The target was a Type I restriction enzyme R protein N-terminal domain-containing protein from Cyanophyceae: MWEKDHQILSELISNNVEIPLIPLPNSSNEVTLTENIDNNSYSIKIKGLPKETFILKADEFPALLNFFNGLKGERKRADYIILTNIKNKKIAIFLELKSGNPDNKDSINQLKGAFCLYKYLQKVGQIFWEETNFLTDYEIKFAVIKEIPQKIKLKKQTSKFKRENLVSKIPLDQLNLPEIPKYFSSLKHQQEIYFKTLL

The starting design was an 85-residue minibinder: MRAYLNRLQESFAEFLRAYRGRRARGATAEEEEEDRDYLRWMLRAARLGARSVRDEMARDGPTAETRDLLAAFSQLIRESERLLQ

Modelled complex:
């Protein structure tokens, strides 16, 4: 179950790769995720996280520049993998943070790359911890969160974030693997979102 | 790590203010269970922070900043443990 997945993840994933959660007095969790792009940083706070959540910084895994040629985007990787359990439903969310208006094709390749890492972690845990059920039966979600353009970034953006959490479903290209979603969620907000928006 | 610690300390301070009010008036069984649950998660978060700082110290040697961070995470751990007993 998720408790075993969490135990193995805590042993396998380095402390500098795990993104720790902030417990709040109201029995929820939050986290702030950051993307650094050239001398700038972009952050988003995710509120209302379930207690049974594990987040890792997927882009800490090397791009393998001396191993892969990169012709199909196989070197790309999204920023974060969020693993969670809600009422015995396990969900894996692959998340990319983007500034500006990113190319959907590039975002899709990054999400695919993070999925490949997830499958690699699954096999590592299954083989080395001898746990065949490690990271199985997760519903897979792909999401991209885009920074709001500078003109819309008002000093009181928090007063508007509830009404400005726009969600689009963007189709993936012609990938016919049953484990991979047919769409990714594209969200136009950068300061705060609620976790359920990623579901 | 400094930002993470600051957020944990803010959360813990907010918890303690409400916790003291609940203790003064007599917490319900549900409130006591929720308080213990919060403390277990705070303990996990603070232990992870402390372990991360110790790993950095082992790798790069201790500094004034890493010593301060470790002491602060350790304080959160001790206080959370004390309240859980």
């Amino acid at each position: 179950m998720w408790e075993k997945d969490h135990q193995i993840l805590s042993e396998l994933i380095s402390n500098n790769v795990e993104i720790p959660l902030i417990p709040l007095p109201n029995s929820s969790n939050e986290v702030t995720l950051t993307e650094n792009i050239d001398n700038n940083s972009y952050s988003i706070k995710i509120k209302g996280l379930p207690k049974e959540t594990f987040i890792l910084k997927a882009d800490e895994f090397p791009a393998l520049l001396n191993f892969f040629n990169g012709l199909k985007g196989e070197r790309k990787r999204a920023d974060y993998i969020i693993l969670t359990n809600i009422k015995n439903k396990k969900i894996a969310i692959f998340l990319e943070l983007k500034s500006g208006n990113p190319d959907n094709k590039d975002s899709i390749n990054q999400l695919k790359g993070a999925f490949c890492l997830y499958k690699y972690l699954q096999k590592v845990g299954q083989i080395f911890w001898e746990e065949t059920n490690f990271l199985t039966d997760y519903e897979i979600k792909f999401a991209v969160i885009k920074e709001i353009p500078q003109k819309i970034k008002l000093k009181k953006q928090t007063s508007k974030f509830k009404r400005e959490n726009l969600v689009s479903k963007i189709p993936l290209d012609q990938l016919n693997l049953p484990e991979i979603p047919k769409y990714f969620s594209s969200l136009k907000h950068q300061q705060e979102i609620y976790f359920k928006t990623l579901l | 790590m400094r930002a993470y610690l600051n957020r944990l300390q803010e959360s813990f301070a907010e918890f303690l203010r409400a916790y003291r009010g609940r203790r003064a008036r007599g917490a319900t069984a549900e409130e006591e269970e929720e308080d213990r649950d919060y403390l277990r998660w705070m303990l996990r978060a603070a232990r992870l922070g402390a372990r991360s700082v110790r790993d950095e110290m082992a790798r790069d040697g201790p500094t004034a900043e890493t010593r301060d961070l470790l002491a602060a995470f350790s304080q959160l751990i001790r206080e959370s443990e004390r309240l859980l007993q």

The site centred on a proline-rich stretch of the target, Pro20 to Pro25, flanked by polar residues including His6, Asn15, Glu18, Glu30 and Lys51. The binder covered it with helices 1 and 2. All structures were modelled, and every effect on binding is a prediction rather than a measurement. Each mutant was made from and compared with the baseline, the best design up to that point.

S11E replaced Ser11 in binder helix 1, which hydrogen-bonded to the backbone of target Pro23. The mutant ranked far lower. It could not be placed reliably on the target, probably because a long, charged side chain did not fit where a small hydroxyl had met the backbone.

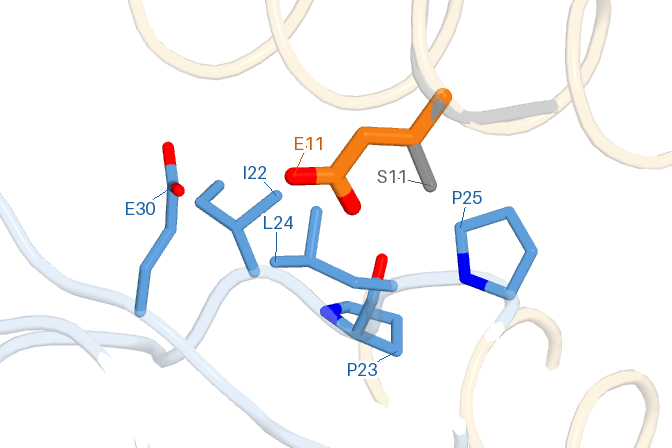
S11E overlaid on the baseline pose near target Ile22 to Pro25 and Glu30, with the old side chain gray, the new one orange and target residues blue. Only one of the repeated predictions is pictured each time, with dashes for its possible hydrogen bonds; the description keeps to bonds found in a majority of the models.

In helix 2, L48F altered a leucine that rested against target Glu18 and Pro20. This substitution was predicted to diminish binding sharply. No dependable binding arrangement emerged, suggesting that a bulky, wholly nonpolar ring was poorly accommodated there.

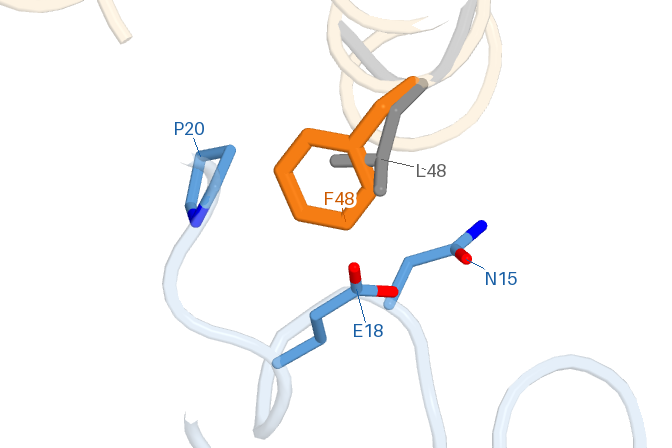
L48F overlaid on the baseline pose beside target Asn15, Glu18 and Pro20.

R44Y changed a helix 2 arginine that packed against and hydrogen-bonded to target His6 and formed a salt bridge with Glu18. The modelled interface improved, and the mutant became the baseline. Tyr44 lay against target His6, Ser10 and Glu18 and hydrogen-bonded to the glutamate, while binder Trp41 gained contact with His6. The ring apparently covered more of this patch without giving up a polar link to Glu18.

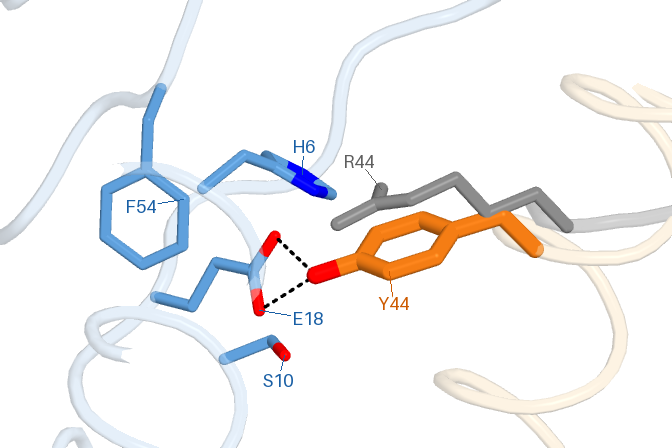
R44Y with target His6, Ser10, Glu18 and Phe54.

R17A shortened a helix 1 arginine that had no persistent contact with the target. The ranking was essentially unchanged, and the baseline was kept. Ala17 made no lasting contact either, as expected for a position outside the interface.

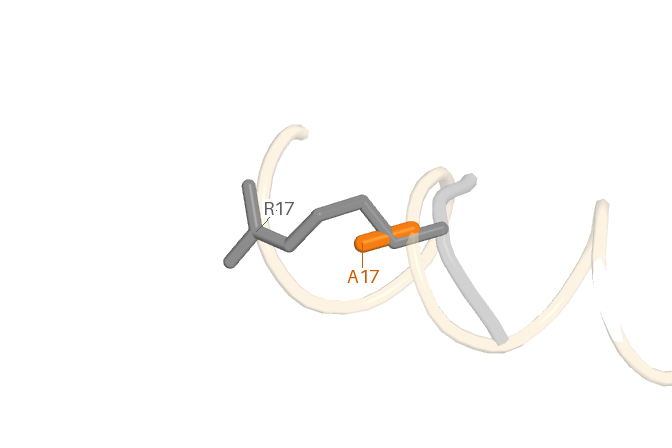
R17A, with no target residue near enough to draw.

Y44Q exchanged the binder tyrosine lying on target His6, Ser10 and Glu18 for glutamine. The result was a poorer predicted binder. Gln44 only grazed His6, and binder Trp41 lost its contact with that residue, although binder Ala45 gained one with target Pro23. A flexible polar side chain seemingly could not stand in for the phenolic ring.

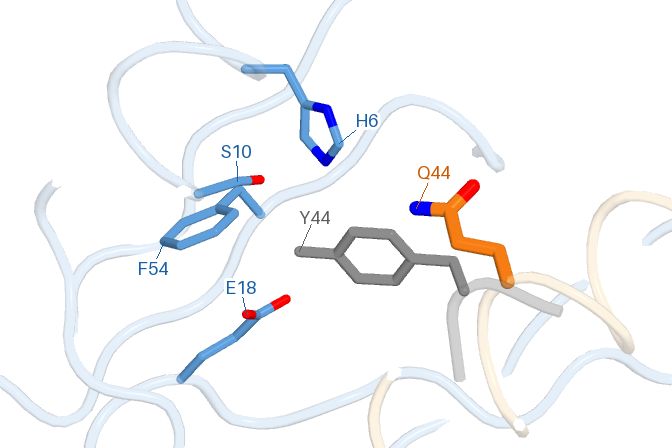
Y44Q with target His6, Ser10, Glu18 and Phe54.

F15I replaced the helix 1 phenylalanine that sat against target Pro25. The modelled interface deteriorated. Ile15 still reached Pro25 and binder Ala45 met target Pro23, but binder Tyr38 and Trp41 lost their packing on Pro25 and Pro23, respectively. The phenyl ring may have helped to seat these other aromatic residues on the prolines.

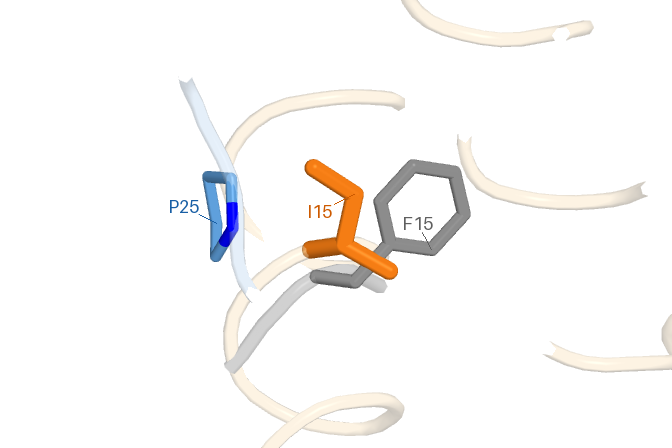
F15I beside target Pro25.

Binder Glu14, also in contact with target Pro25, was shortened by E14D. Predicted binding stayed about the same, and the substitution was not retained. Asp14 scarcely reached the proline, implying that this contact contributed little.

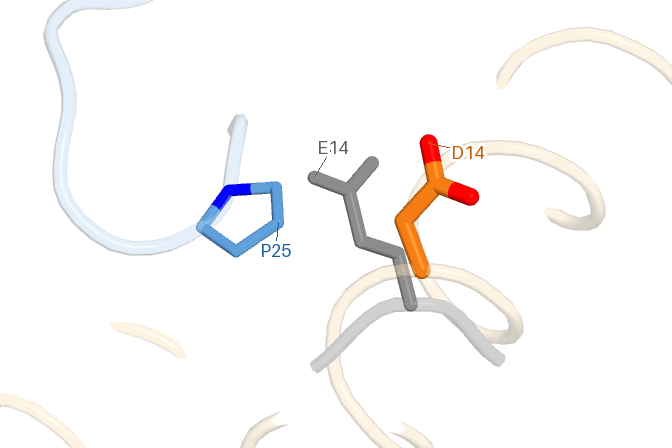
E14D beside target Pro25.

L48H placed histidine where binder Leu48 now touched target Asn15, Glu18 and Pro20. It was predicted to boost binding greatly and joined R44Y in the baseline. His48 preserved that packing and added hydrogen bonds to Asn15, involving both side-chain and main-chain atoms, and to the backbone of Glu18. Binder Ser52 also took over from Asp55 as a hydrogen-bond partner of Asn15. The compact, polar imidazole probably satisfied target groups with which neither a leucine nor a phenylalanine side chain could pair.

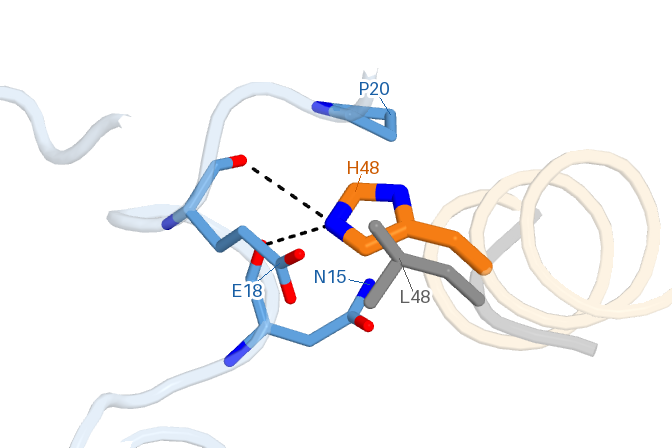
L48H with target Asn15, Glu18 and Pro20.

Y38P substituted the helix 2 tyrosine that spanned target Pro23, Leu24 and Pro25. This mutant was a much poorer predicted binder. Pro38 retained only a glancing contact with Pro25. Loss of the broad aromatic surface was a likely cause, and proline, lacking a backbone amide hydrogen, may also have disturbed the helix.

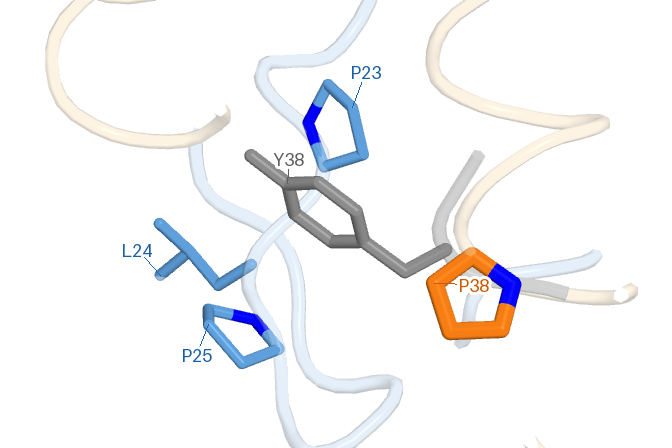
Y38P with target Pro23, Leu24 and Pro25.

Y44R restored the original arginine in place of binder Tyr44, which in this baseline packed against target His6 and Glu18 and hydrogen-bonded to Ser10 and Glu18. The reversion ranked lower. Arg44 engaged only His6, through packing and a hydrogen bond, supporting the inference that tyrosine bridged this patch more effectively.

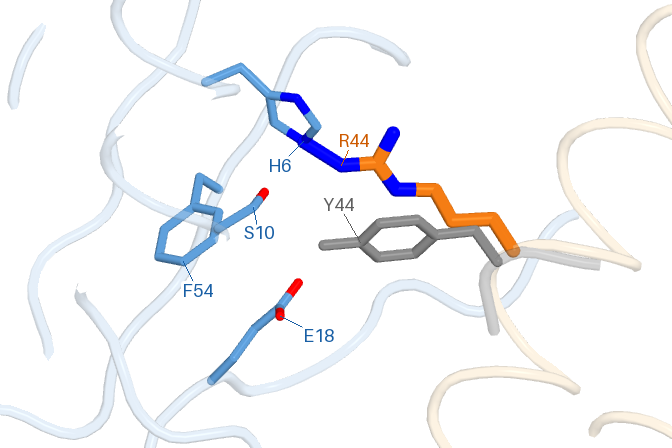
Y44R with target His6, Ser10, Glu18 and Phe54.

W41R replaced the helix 2 tryptophan that lay against target Pro23 and Lys51. The mutant was a better predicted binder and was carried forward as the baseline. Arg41 kept both contacts and hydrogen-bonded to target Asn29 and the backbones of Leu24 and Ser28. Elsewhere, binder Tyr4 gained a hydrogen bond to the backbone of target Leu21 and binder Tyr44 packed against Ser10, while binder Asp37 lost its salt bridge to Lys51. Arginine likely suited the position because its aliphatic stem could pack while its guanidinium group reached polar atoms beyond.

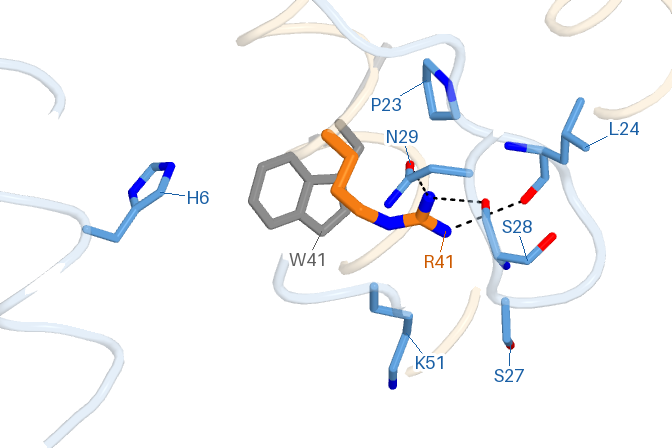
W41R with target residues including Pro23, Leu24, Ser28, Asn29 and Lys51.

Y44F removed the hydroxyl from binder Tyr44, which contacted target His6, Ser10 and Glu18 and hydrogen-bonded to the last of these. The substitution was predicted to diminish binding. Phe44 merely brushed His6 and Glu18. Binder Tyr4 lost its bond to target Leu21, and binder Phe15 and Arg41 lost their packing on Pro25 and Lys51, respectively, although the Asp37 salt bridge returned. Taken with the glutamine and arginine mutants, this suggested that the ring and its hydroxyl worked together.

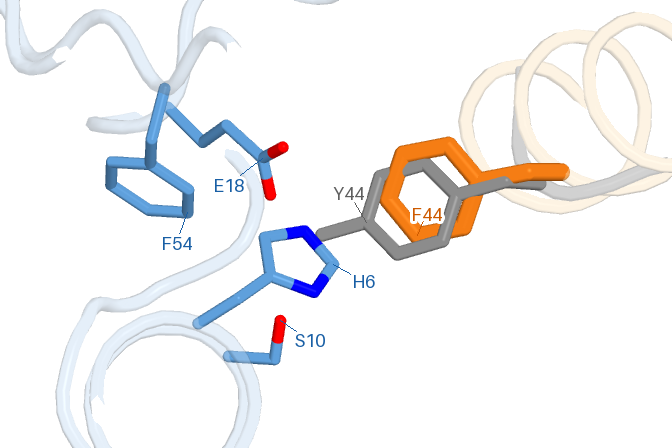
Y44F with target His6, Ser10, Glu18 and Phe54.

L8V trimmed the helix 1 leucine that packed against target Ile22. The mutant ranked about level with the baseline and was not adopted. Val8 made only marginal contact with Ile22, but new packing of binder Tyr4 on target Leu21 and of binder Ala45 on target Pro23 may have compensated.

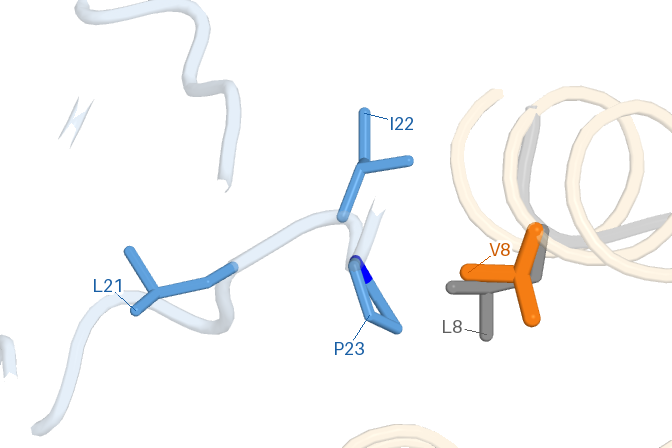
L8V with target Leu21, Ile22 and Pro23.

E34D shortened a helix 2 glutamate that lightly touched target Ser27. The modelled interface neither improved nor deteriorated appreciably, and the baseline stood. Asp34 touched Ser27 just as lightly, consistent with a peripheral role.

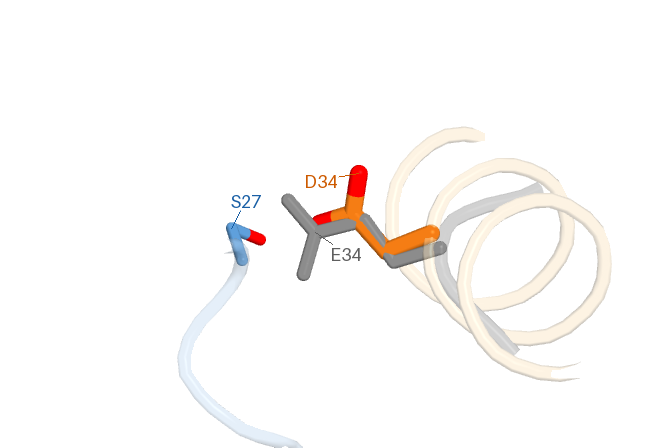
E34D beside target Ser27.

L8I exchanged binder Leu8, in contact with target Ile22, for its β-branched isomer. Predicted binding was little affected, so leucine was kept. Ile8 maintained the packing, binder Ala45 met target Pro23, and binder Tyr44 traded packing on target Ser10 for a hydrogen bond. Position 8 appeared to tolerate several aliphatic shapes.

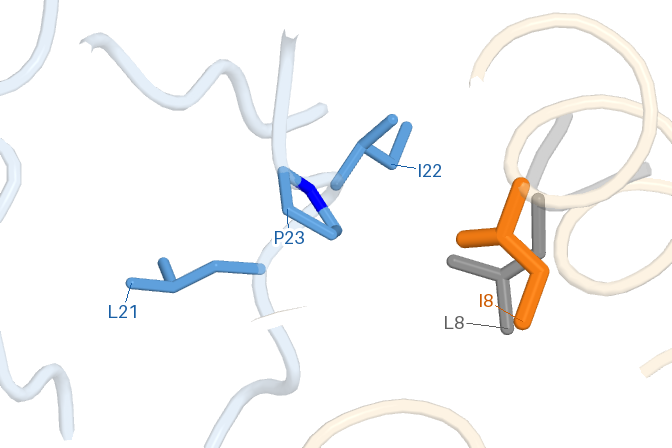
L8I with target Leu21, Ile22 and Pro23.

In helix 3, E79M replaced a glutamate that had no sustained contact with the target. The ranking held steady and the baseline was unchanged. Met79 likewise stayed out of the interface. Binder Tyr44 again switched from packing to hydrogen bonding at target Ser10, a shift that no contact at position 79 explained.

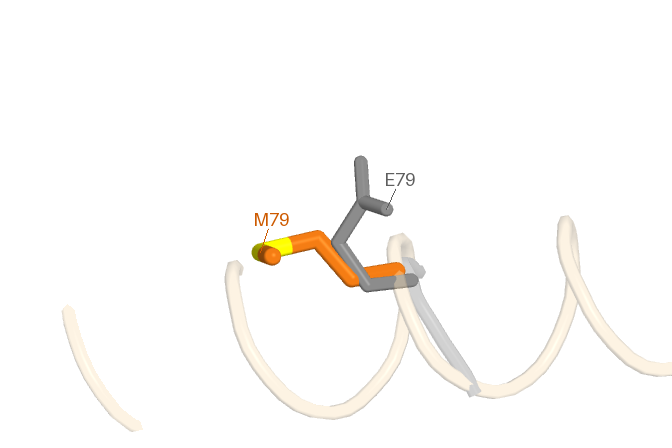
E79M, with no target residue near enough to draw.

E14D was revisited in the baseline that now carried His48 and Arg41, where binder Glu14 still rested on target Pro25. The mutant was a comparable predicted binder and was not retained. Asp14 again only skimmed Pro25, suggesting that the contact remained dispensable.

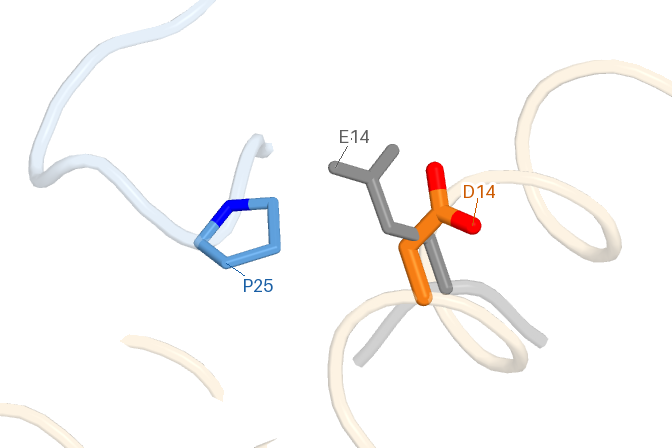
E14D in the later baseline, beside target Pro25.

The best design combined W41R, R44Y and L48H, ranked far higher than the start and had a confidently predicted interface: MRAYLNRLQESFAEFLRAYRGRRARGATAEEEEEDRDYLRRMLYAARHGARSVRDEMARDGPTAETRDLLAAFSQLIRESERLLQ

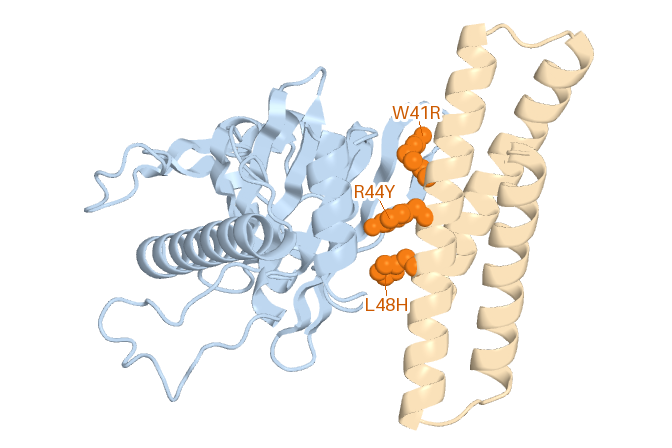
The final complex, with the target pale blue, the binder pale orange and the side chains that differ from the start as orange spheres.

Overall, the predictions favored a binder that packed against the target's Pro20 to Pro25 stretch and hydrogen-bonded to the groups around it. On the binder, aromatic Phe15 and Tyr38 were preferred against the prolines, and small Ser11 next to the target backbone. Tyr4, Arg7 and Met42 also lined this stretch, and Arg51 and Ser52 bonded to target Asn15, but none of these was varied. The gains came from helix 2 side chains able both to pack and to hydrogen-bond: arginine at 41 for target Leu24, Ser28 and Asn29, tyrosine at 44 for target His6, Ser10 and Glu18, and histidine at 48 for target Asn15, Glu18 and Pro20.

The predictions weighed most heavily against glutamate at binder position 11, proline at 38 and phenylalanine at 48. They also disfavored isoleucine at 15 and, at 44, side chains lacking either the ring or the hydroxyl of tyrosine. Conservative substitutions at 8, 14 and 34, and those outside the interface at 17 and 79, made little predicted difference.